# A nanobody against a Mesorhizobium KTSC domain

Our starting design was a nanobody that laid its CDR3 loop across an aromatic patch on a KTSC domain-containing protein from Mesorhizobium, with its framework resting against a helix. Every structure and binding effect here, however plausible, was computed rather than measured.

The target: MPVQKAAALEPERYTVYCADDRIEVSFWDIEQMKVRAGSNVCQFQSYTSYSNALNFAQKNFGGEGATCSC

The starting nanobody: QVQLVESGGGLVQAGGSLRLSCAASGNFSSRADVGWYRQTPGSQRELVATIRRRNGKWAGNTNYVDSVKGRFTISGDNAKNTVYLQMSSLKPEDTAVYYCNLEAPDLSLDRKEQYWGQGTQVTVSS

A model of the two together, with the target as the first chain:
């Protein structure tokens, strides 16, 4: 039963966030991200492909771990 | 291809301390995130704390849910490839099964993979 509700097994999309002043690609939604990374979180773009989300992050911000601000 | 084994749970009185361990084995990215989660019967799994692995080391940012801040500390041991949750000032409401989760990119599958341990029971009595 718990496995049926675990969206994390097959995520539908990846979102590029600025979280705690760093760029992060995640399948968590913004409310989950605020719990994981603190309240200073904003989102930019979502993709169904992990590699496309990483590419967006790279081209627009310098990749995961790059400094950012909300 | 990643296996996680939790240990360190048990029965403890309120105000006590426990250290949970999550030993990771197998091949995974030098970039990974580990989280401790907990779950009580009839509830959804709750994130407790996270630590990031960057450049093959457990040295990245840590985060905690508000209810455990100041009481729990997440840390990692690079030599043992093990992540710990040090729990202090334990309360009865901390009673739960604690799970370790590792999430890491797998570019060959074009996704992030998640791996879960079997869980370890923590019981805090009054």
């Amino acid at each position: 039963m718990p496995v049926q509700k675990a969206a994390a097994l097959e995520p539908e999309r990846y979102t590029v966030y600025c979280a705690d002043d760093r760029i992060e690609v995640s399948f968590w939604d913004i409310e989950q991200m605020k719990v994981r990374a603190g309240s200073n979180v904003c989102q930019f773009q979502s993709y169904t492909s992990y590699s496309n989300a990483l590419n967006f992050a790279q081209k627009n911000f310098g990749g995961e771990g790059a400094t950012c601000s909300c | 291809q990643v296996q996680l084994v939790e240990s360190g749970g048990g029965l403890v009185q309120a105000g006590g301390s426990l250290r949970l361990s999550c030993a990771a084995s197998g091949n995974f990215s030098s970039r990974a995130d580990v989280g401790w989660y907990r779950q009580t019967p009839g509830s959804q799994r709750e994130l407790v704390a996270t630590i990031r692995r960057r450049n093959g080391k457990w040295a990245g940012n840590t985060n905690y849910v508000d209810s455990v801040k100041g009481r729990f500390t997440i840390s990692g041991d690079n030599a043992k490839n093990t992540v710990y949750l040090q729990m202090s000032s334990l309360k009865p409401e901390d009673t739960a099964v604690y799970y370790c989760n590792l999430e890491a990119p797998d570019l060959s599958l074009d996704r992030k993979e998640q791996y879960w341990g079997q869980g370890t029971q923590v019981t805090v009595s009054s």

Numbering runs sequentially along each chain, following no antibody scheme, and residues are the binder's unless marked as the target's.

In CDR3, P105, L107 and K112 gathered around target Y50, while E103, K112 and Q114 met target F27. Framework residues Y37 and N63 hydrogen-bonded to target R36. Salt bridges joined R31, R52 and R111 to target E64, E24 and E10, respectively. Each candidate was built on and compared with the baseline, the best design up to that point.

## 1. R111Y

If tested, R111Y was expected to come out behind the baseline. This CDR3 arginine had paired with target E10, and tyrosine offered no charge to match. The candidate could not be placed reliably, so blaming the missing salt bridge was an inference.

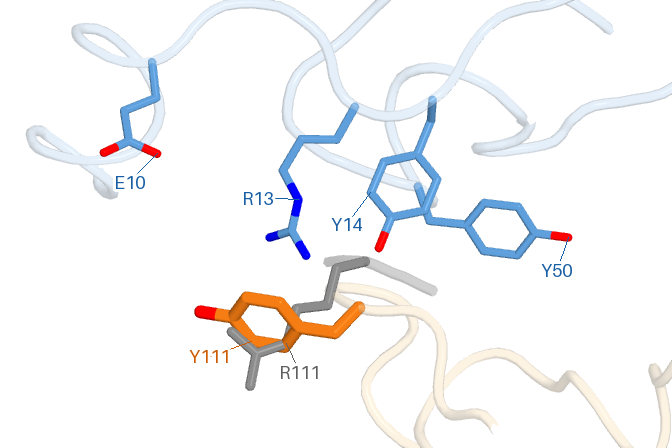
R111Y near target E10, Y14 and Y50, with the old side chain gray, the new one orange and target residues blue. These views use one predicted model apiece and draw its polar contacts as dashes; the discussion ignores those that don't recur across predictions.

## 2. R52V, D110S and R111V

Incorporating R52V, D110S and R111V reduced predicted affinity. The valines could not replace the salt bridges to target E24 and E10, and D110 in CDR3 had hydrogen-bonded to target S49, S51 and the Y50 backbone. No trustworthy complex emerged, and no single swap could be blamed.

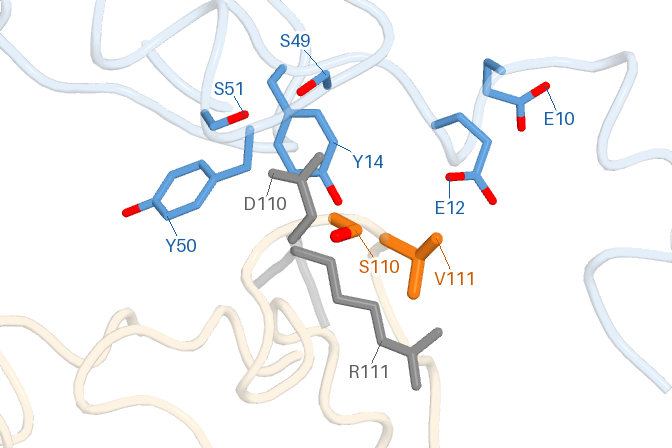
D110S and R111V beside target E10, S49, Y50 and S51.

## 3. T50Y, R111G and K112R

Set against the baseline, T50Y with R111G and K112R was computed to be about equivalent. The nanobody shifted, and its new CDR2 tyrosine leaned on target R36 and hydrogen-bonded to target W28. Salt bridges to target E10 and R36 disappeared, but R112 found target E12 and R54 found target E24. Gains may have offset losses, and the baseline stayed.

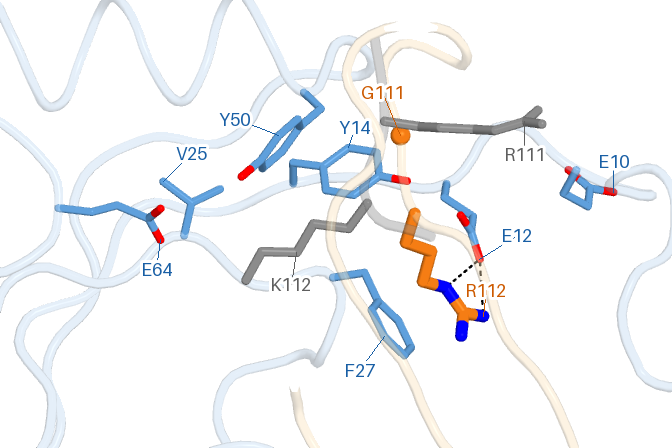
K112R and R111G among target E10, E12, Y14 and F27.

## 4. E103S and L107V

With E103S and L107V, modelled binding went down. In CDR3, E103 had engaged target F27, W28 and R36, while L107 had rested on target Y50. The shorter side chains perhaps fell short, though no dependable structure showed it.

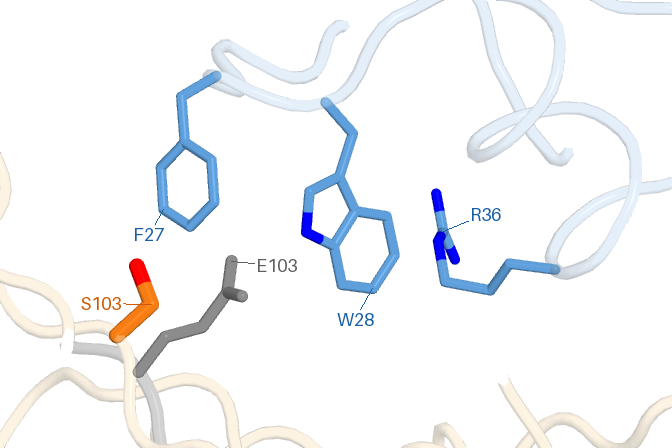
E103S facing target F27, W28 and R36.

## 5. T50W and K112R

With T50W and K112R in place, the complex was predicted to form more readily. Threonine had only grazed target R36, whereas tryptophan lay against it, and aromatic rings make good partners for arginine. R112 kept the contacts with target Y14, F27 and Y50 but lost the hydrogen bond to target V25's backbone. L47 also reached target V35, and Q114 target W28. Neither swap was isolated, and both entered the baseline.

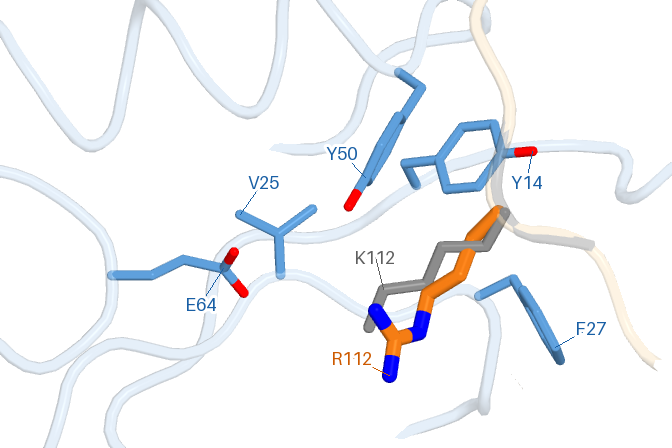
K112R amid target Y14, V25, F27 and Y50.

## 6. R52K and Q114F

For R52K with Q114F, predicted affinity was compromised. Yet lysine still paired with target E24, and phenylalanine, like glutamine, touched target F27 and W28. Packing slipped elsewhere, at L47 and E103, but the swapped residues' own contacts did not explain the decline.

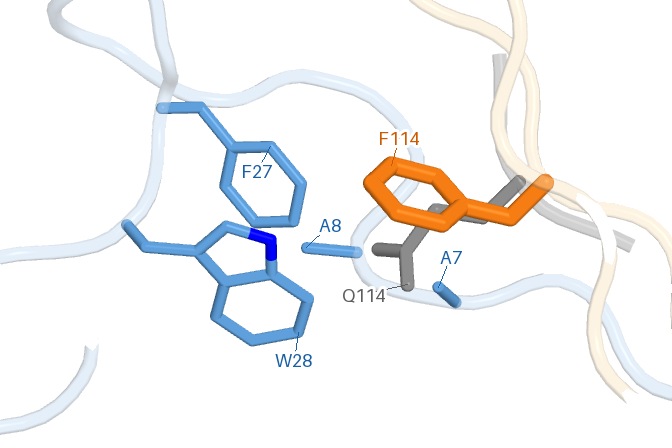
Q114F next to target F27 and W28.

## 7. R111L

Put to the test, R111L was expected to trail the baseline. Leucine gave up the salt bridge to target E10 and merely brushed target Y14 and Y50. Like the earlier tyrosine, it suggested that uncharged bulk was a poor substitute here.

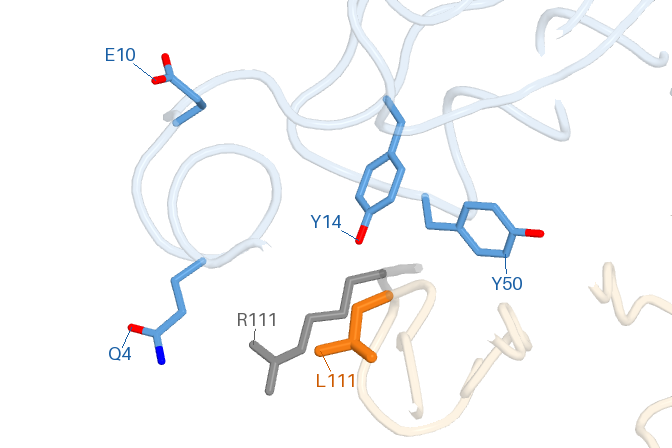
R111L with target E10, Y14 and Y50.

## 8. Y115Q

Introducing Y115Q left computed affinity essentially unaltered. Neither side chain at this CDR3 position held a lasting contact with the target, which probably explained the tolerance. D110 gained packing against target S51, but the swap was not kept.

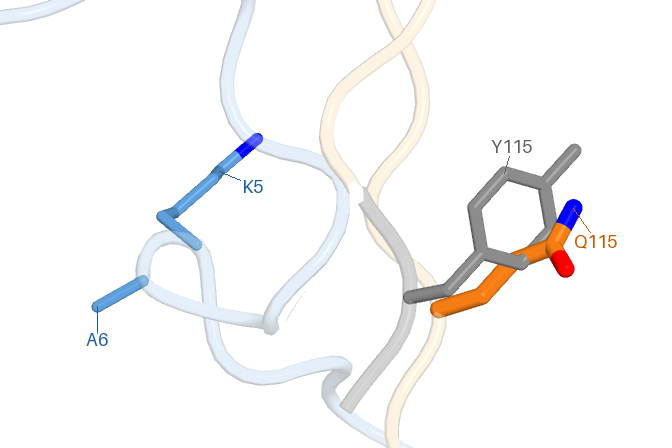
Y115Q shown with target K5 and A6.

## 9. D106E, R111I and Q114F

Compared with the baseline, D106E, R111I and Q114F together gave a far worse prediction. D106 had no regular partner, R111 had paired with target E10, and Q114 had lain against target F27 and W28. Losing the arginine was a reasonable suspect, but this CDR3 combination yielded no credible placement to inspect.

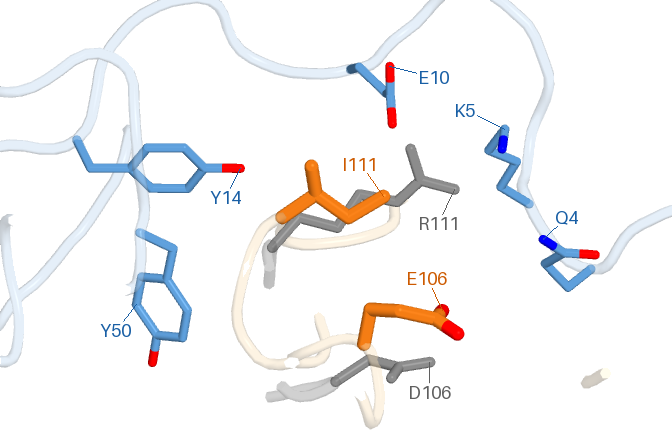
R111I and D106E with target Q4, K5, E10 and Y50.

## 10. R111Y and Y115G

What happened with R111Y and Y115G? Predicted binding fell sharply, and the binding geometry became uncertain. The charge facing target E10 was gone again. Y115 had no persistent target contact, though glycine there might have loosened the base of CDR3.

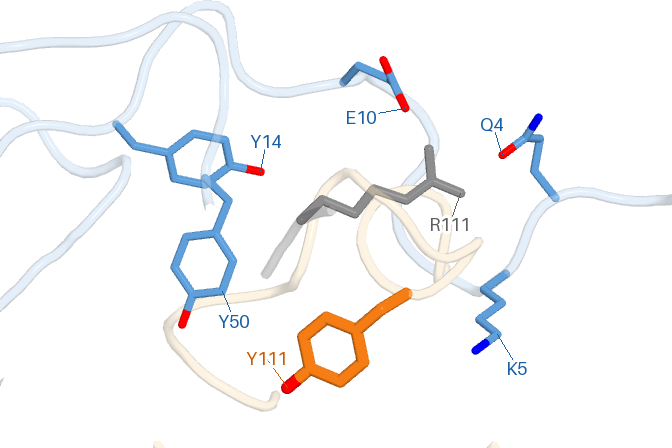
R111Y, laid onto the earlier design's pose, with target E10, Y14 and Y50.

## 11. R52N

After R52N, the modelled complex formed about as readily. Asparagine scarcely reached target E24, but its CDR2 neighbour R54 took over the salt bridge, apparently covering the loss. The baseline kept R52.

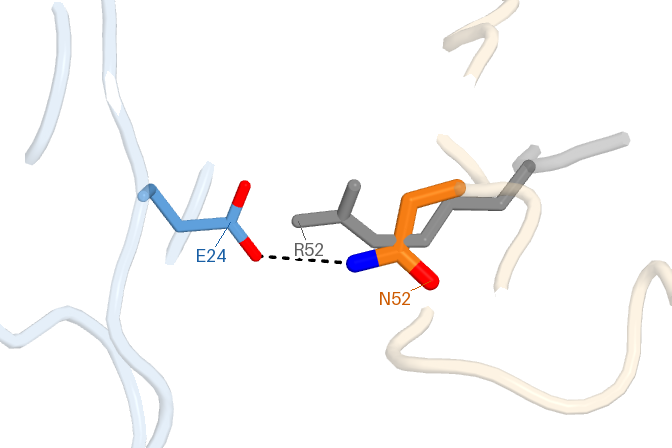
R52N opposite target E24.

## 12. D110G and R111K

Expected affinity for D110G with R111K was severely compromised. Glycine removed the side chain that had hydrogen-bonded around target S49 to S51, while lysine kept the charge facing target E10 but changed its shape and reach. Either could have mattered, and no reliable arrangement was found.

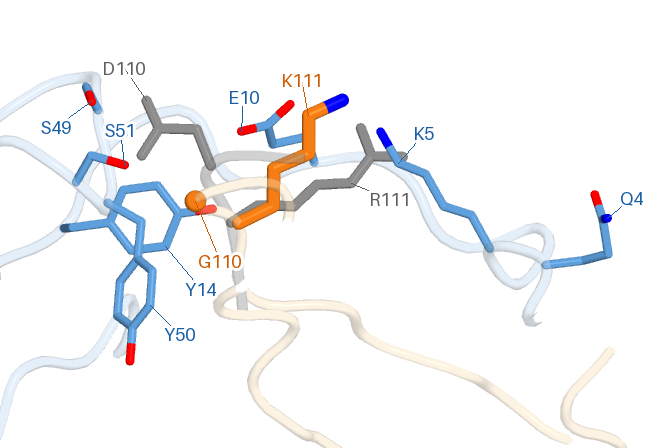
D110G and R111K near target E10, S49, Y50 and S51.

## 13. Q114R

In a test, Q114R was expected to finish roughly level with the baseline. Arginine covered target F27 and W28 as glutamine had, suggesting some latitude here. Losing L47's contact with target V35 and E103's salt bridge to target R36 brought no evident net cost. Q114 stayed.

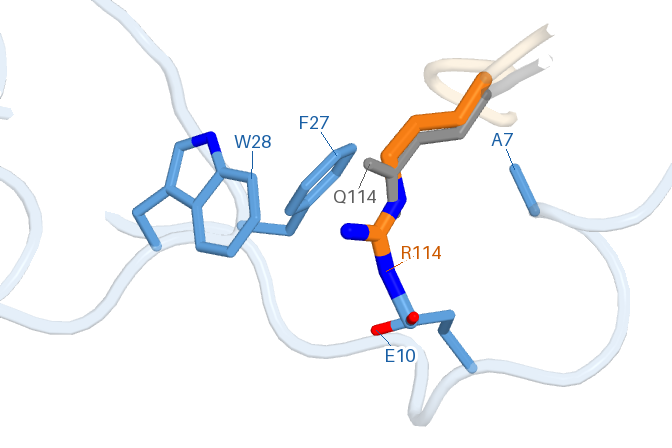
Q114R alongside target F27 and W28.

## 14. L107S

Incorporating L107S lowered predicted affinity. Leucine had nestled against target Y50, but small, polar serine made no lasting contact, and D110 lost its hydrogen bond to that tyrosine's backbone. This spot seemed to prefer a larger, more hydrophobic side chain.

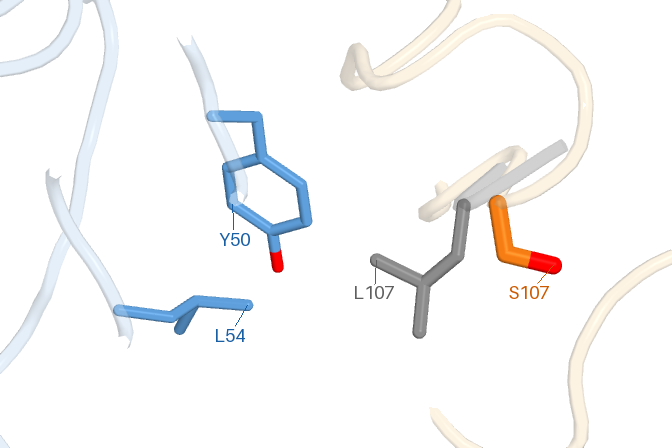
L107S with target Y50 and L54.

## 15. R53S, R54K and D110M

Against the baseline, R53S, R54K and D110M together were predicted to bind far better. Methionine traded aspartate's hydrogen bonds for packing against target S51. In CDR2, where neither replaced arginine had held the target, the S53 backbone hydrogen-bonded to target R22, which K54 just brushed. R52 gained a salt bridge to target D20 and contact with target A37, though it neared the like-charged target R22.

There were losses too: E103's salt bridge to target R36, and the packing of P105 and L107 against target Y50. The wider CDR2 grip may have outweighed them, but credit could not be divided. All three swaps joined the baseline.

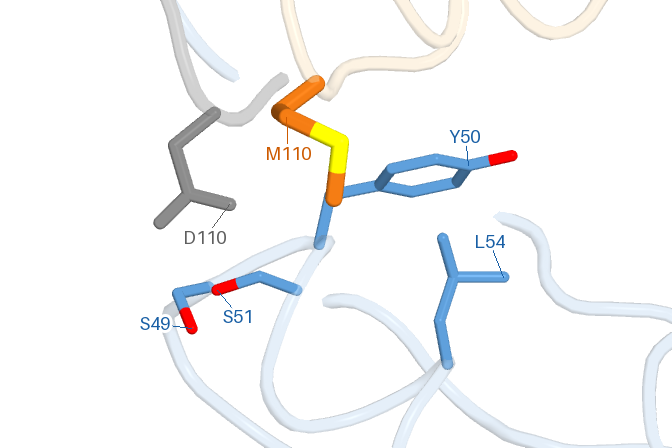
D110M beside target S49, Y50, S51 and L54.

## 16. L107Y

With L107Y, computed binding went up. Leucine had by now only skimmed target Y50 and L54. Tyrosine pressed against both and hydrogen-bonded to target E64, while M110 also reached target L54. A ring tipped with a hydroxyl plausibly suited this hydrophobic patch with its acidic edge, and the swap was kept.

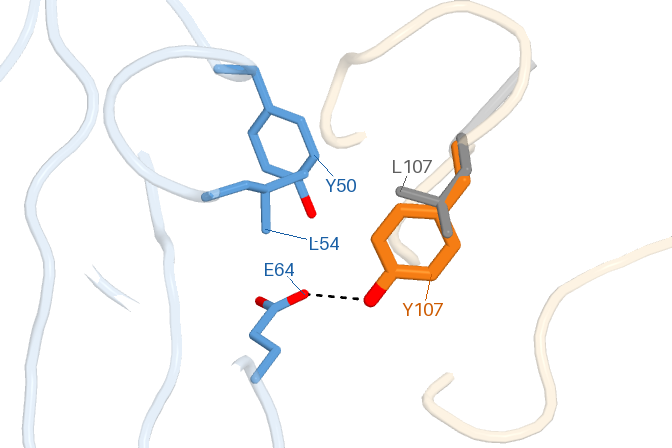
L107Y among target Y50, L54 and E64.

## What this target wants

The best design overall carried T50W, R53S, R54K, L107Y, D110M and K112R. It was predicted to bind far better than the start, through a confidently modelled interface.

Its sequence: QVQLVESGGGLVQAGGSLRLSCAASGNFSSRADVGWYRQTPGSQRELVAWIRSKNGKWAGNTNYVDSVKGRFTISGDNAKNTVYLQMSSLKPEDTAVYYCNLEAPDYSLMRREQYWGQGTQVTVSS

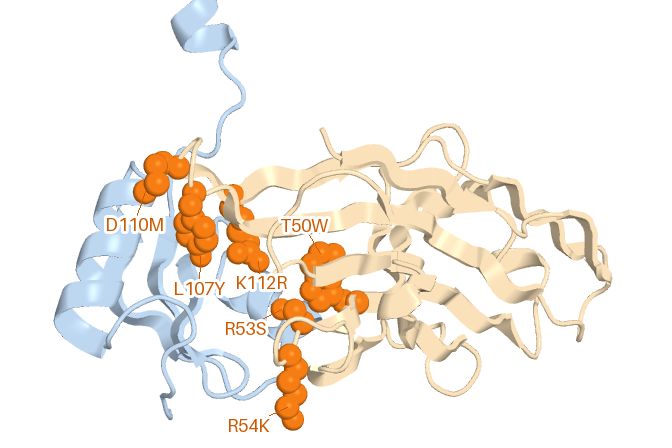
The whole final complex, with the target pale blue, the binder pale orange and side chains that differ from the start as orange spheres.

So what did the predictions favor? The clearest lessons, drawn from single swaps, were arginine at binder position 111 facing target E10, and a large side chain at 107, preferably tyrosine, covering target Y50 and L54 while reaching target E64.

Other preferences emerged only in combination: W50 against target R36 together with R112, which finally paired with target E24 and E64, and M110 on the target's Y50 helix together with S53 and K54 near target R22. Around them, Y37 and N63 held target R36, E103 met target F27 and W28, and R52 bridged target D20 and E24.

The predictions tolerated asparagine at binder position 52, arginine at 114 and glutamine at 115. They discouraged shrinking 107, combinations that put small residues at 103 or 110, and replacing R111, whose loss broke even only when new contacts appeared elsewhere.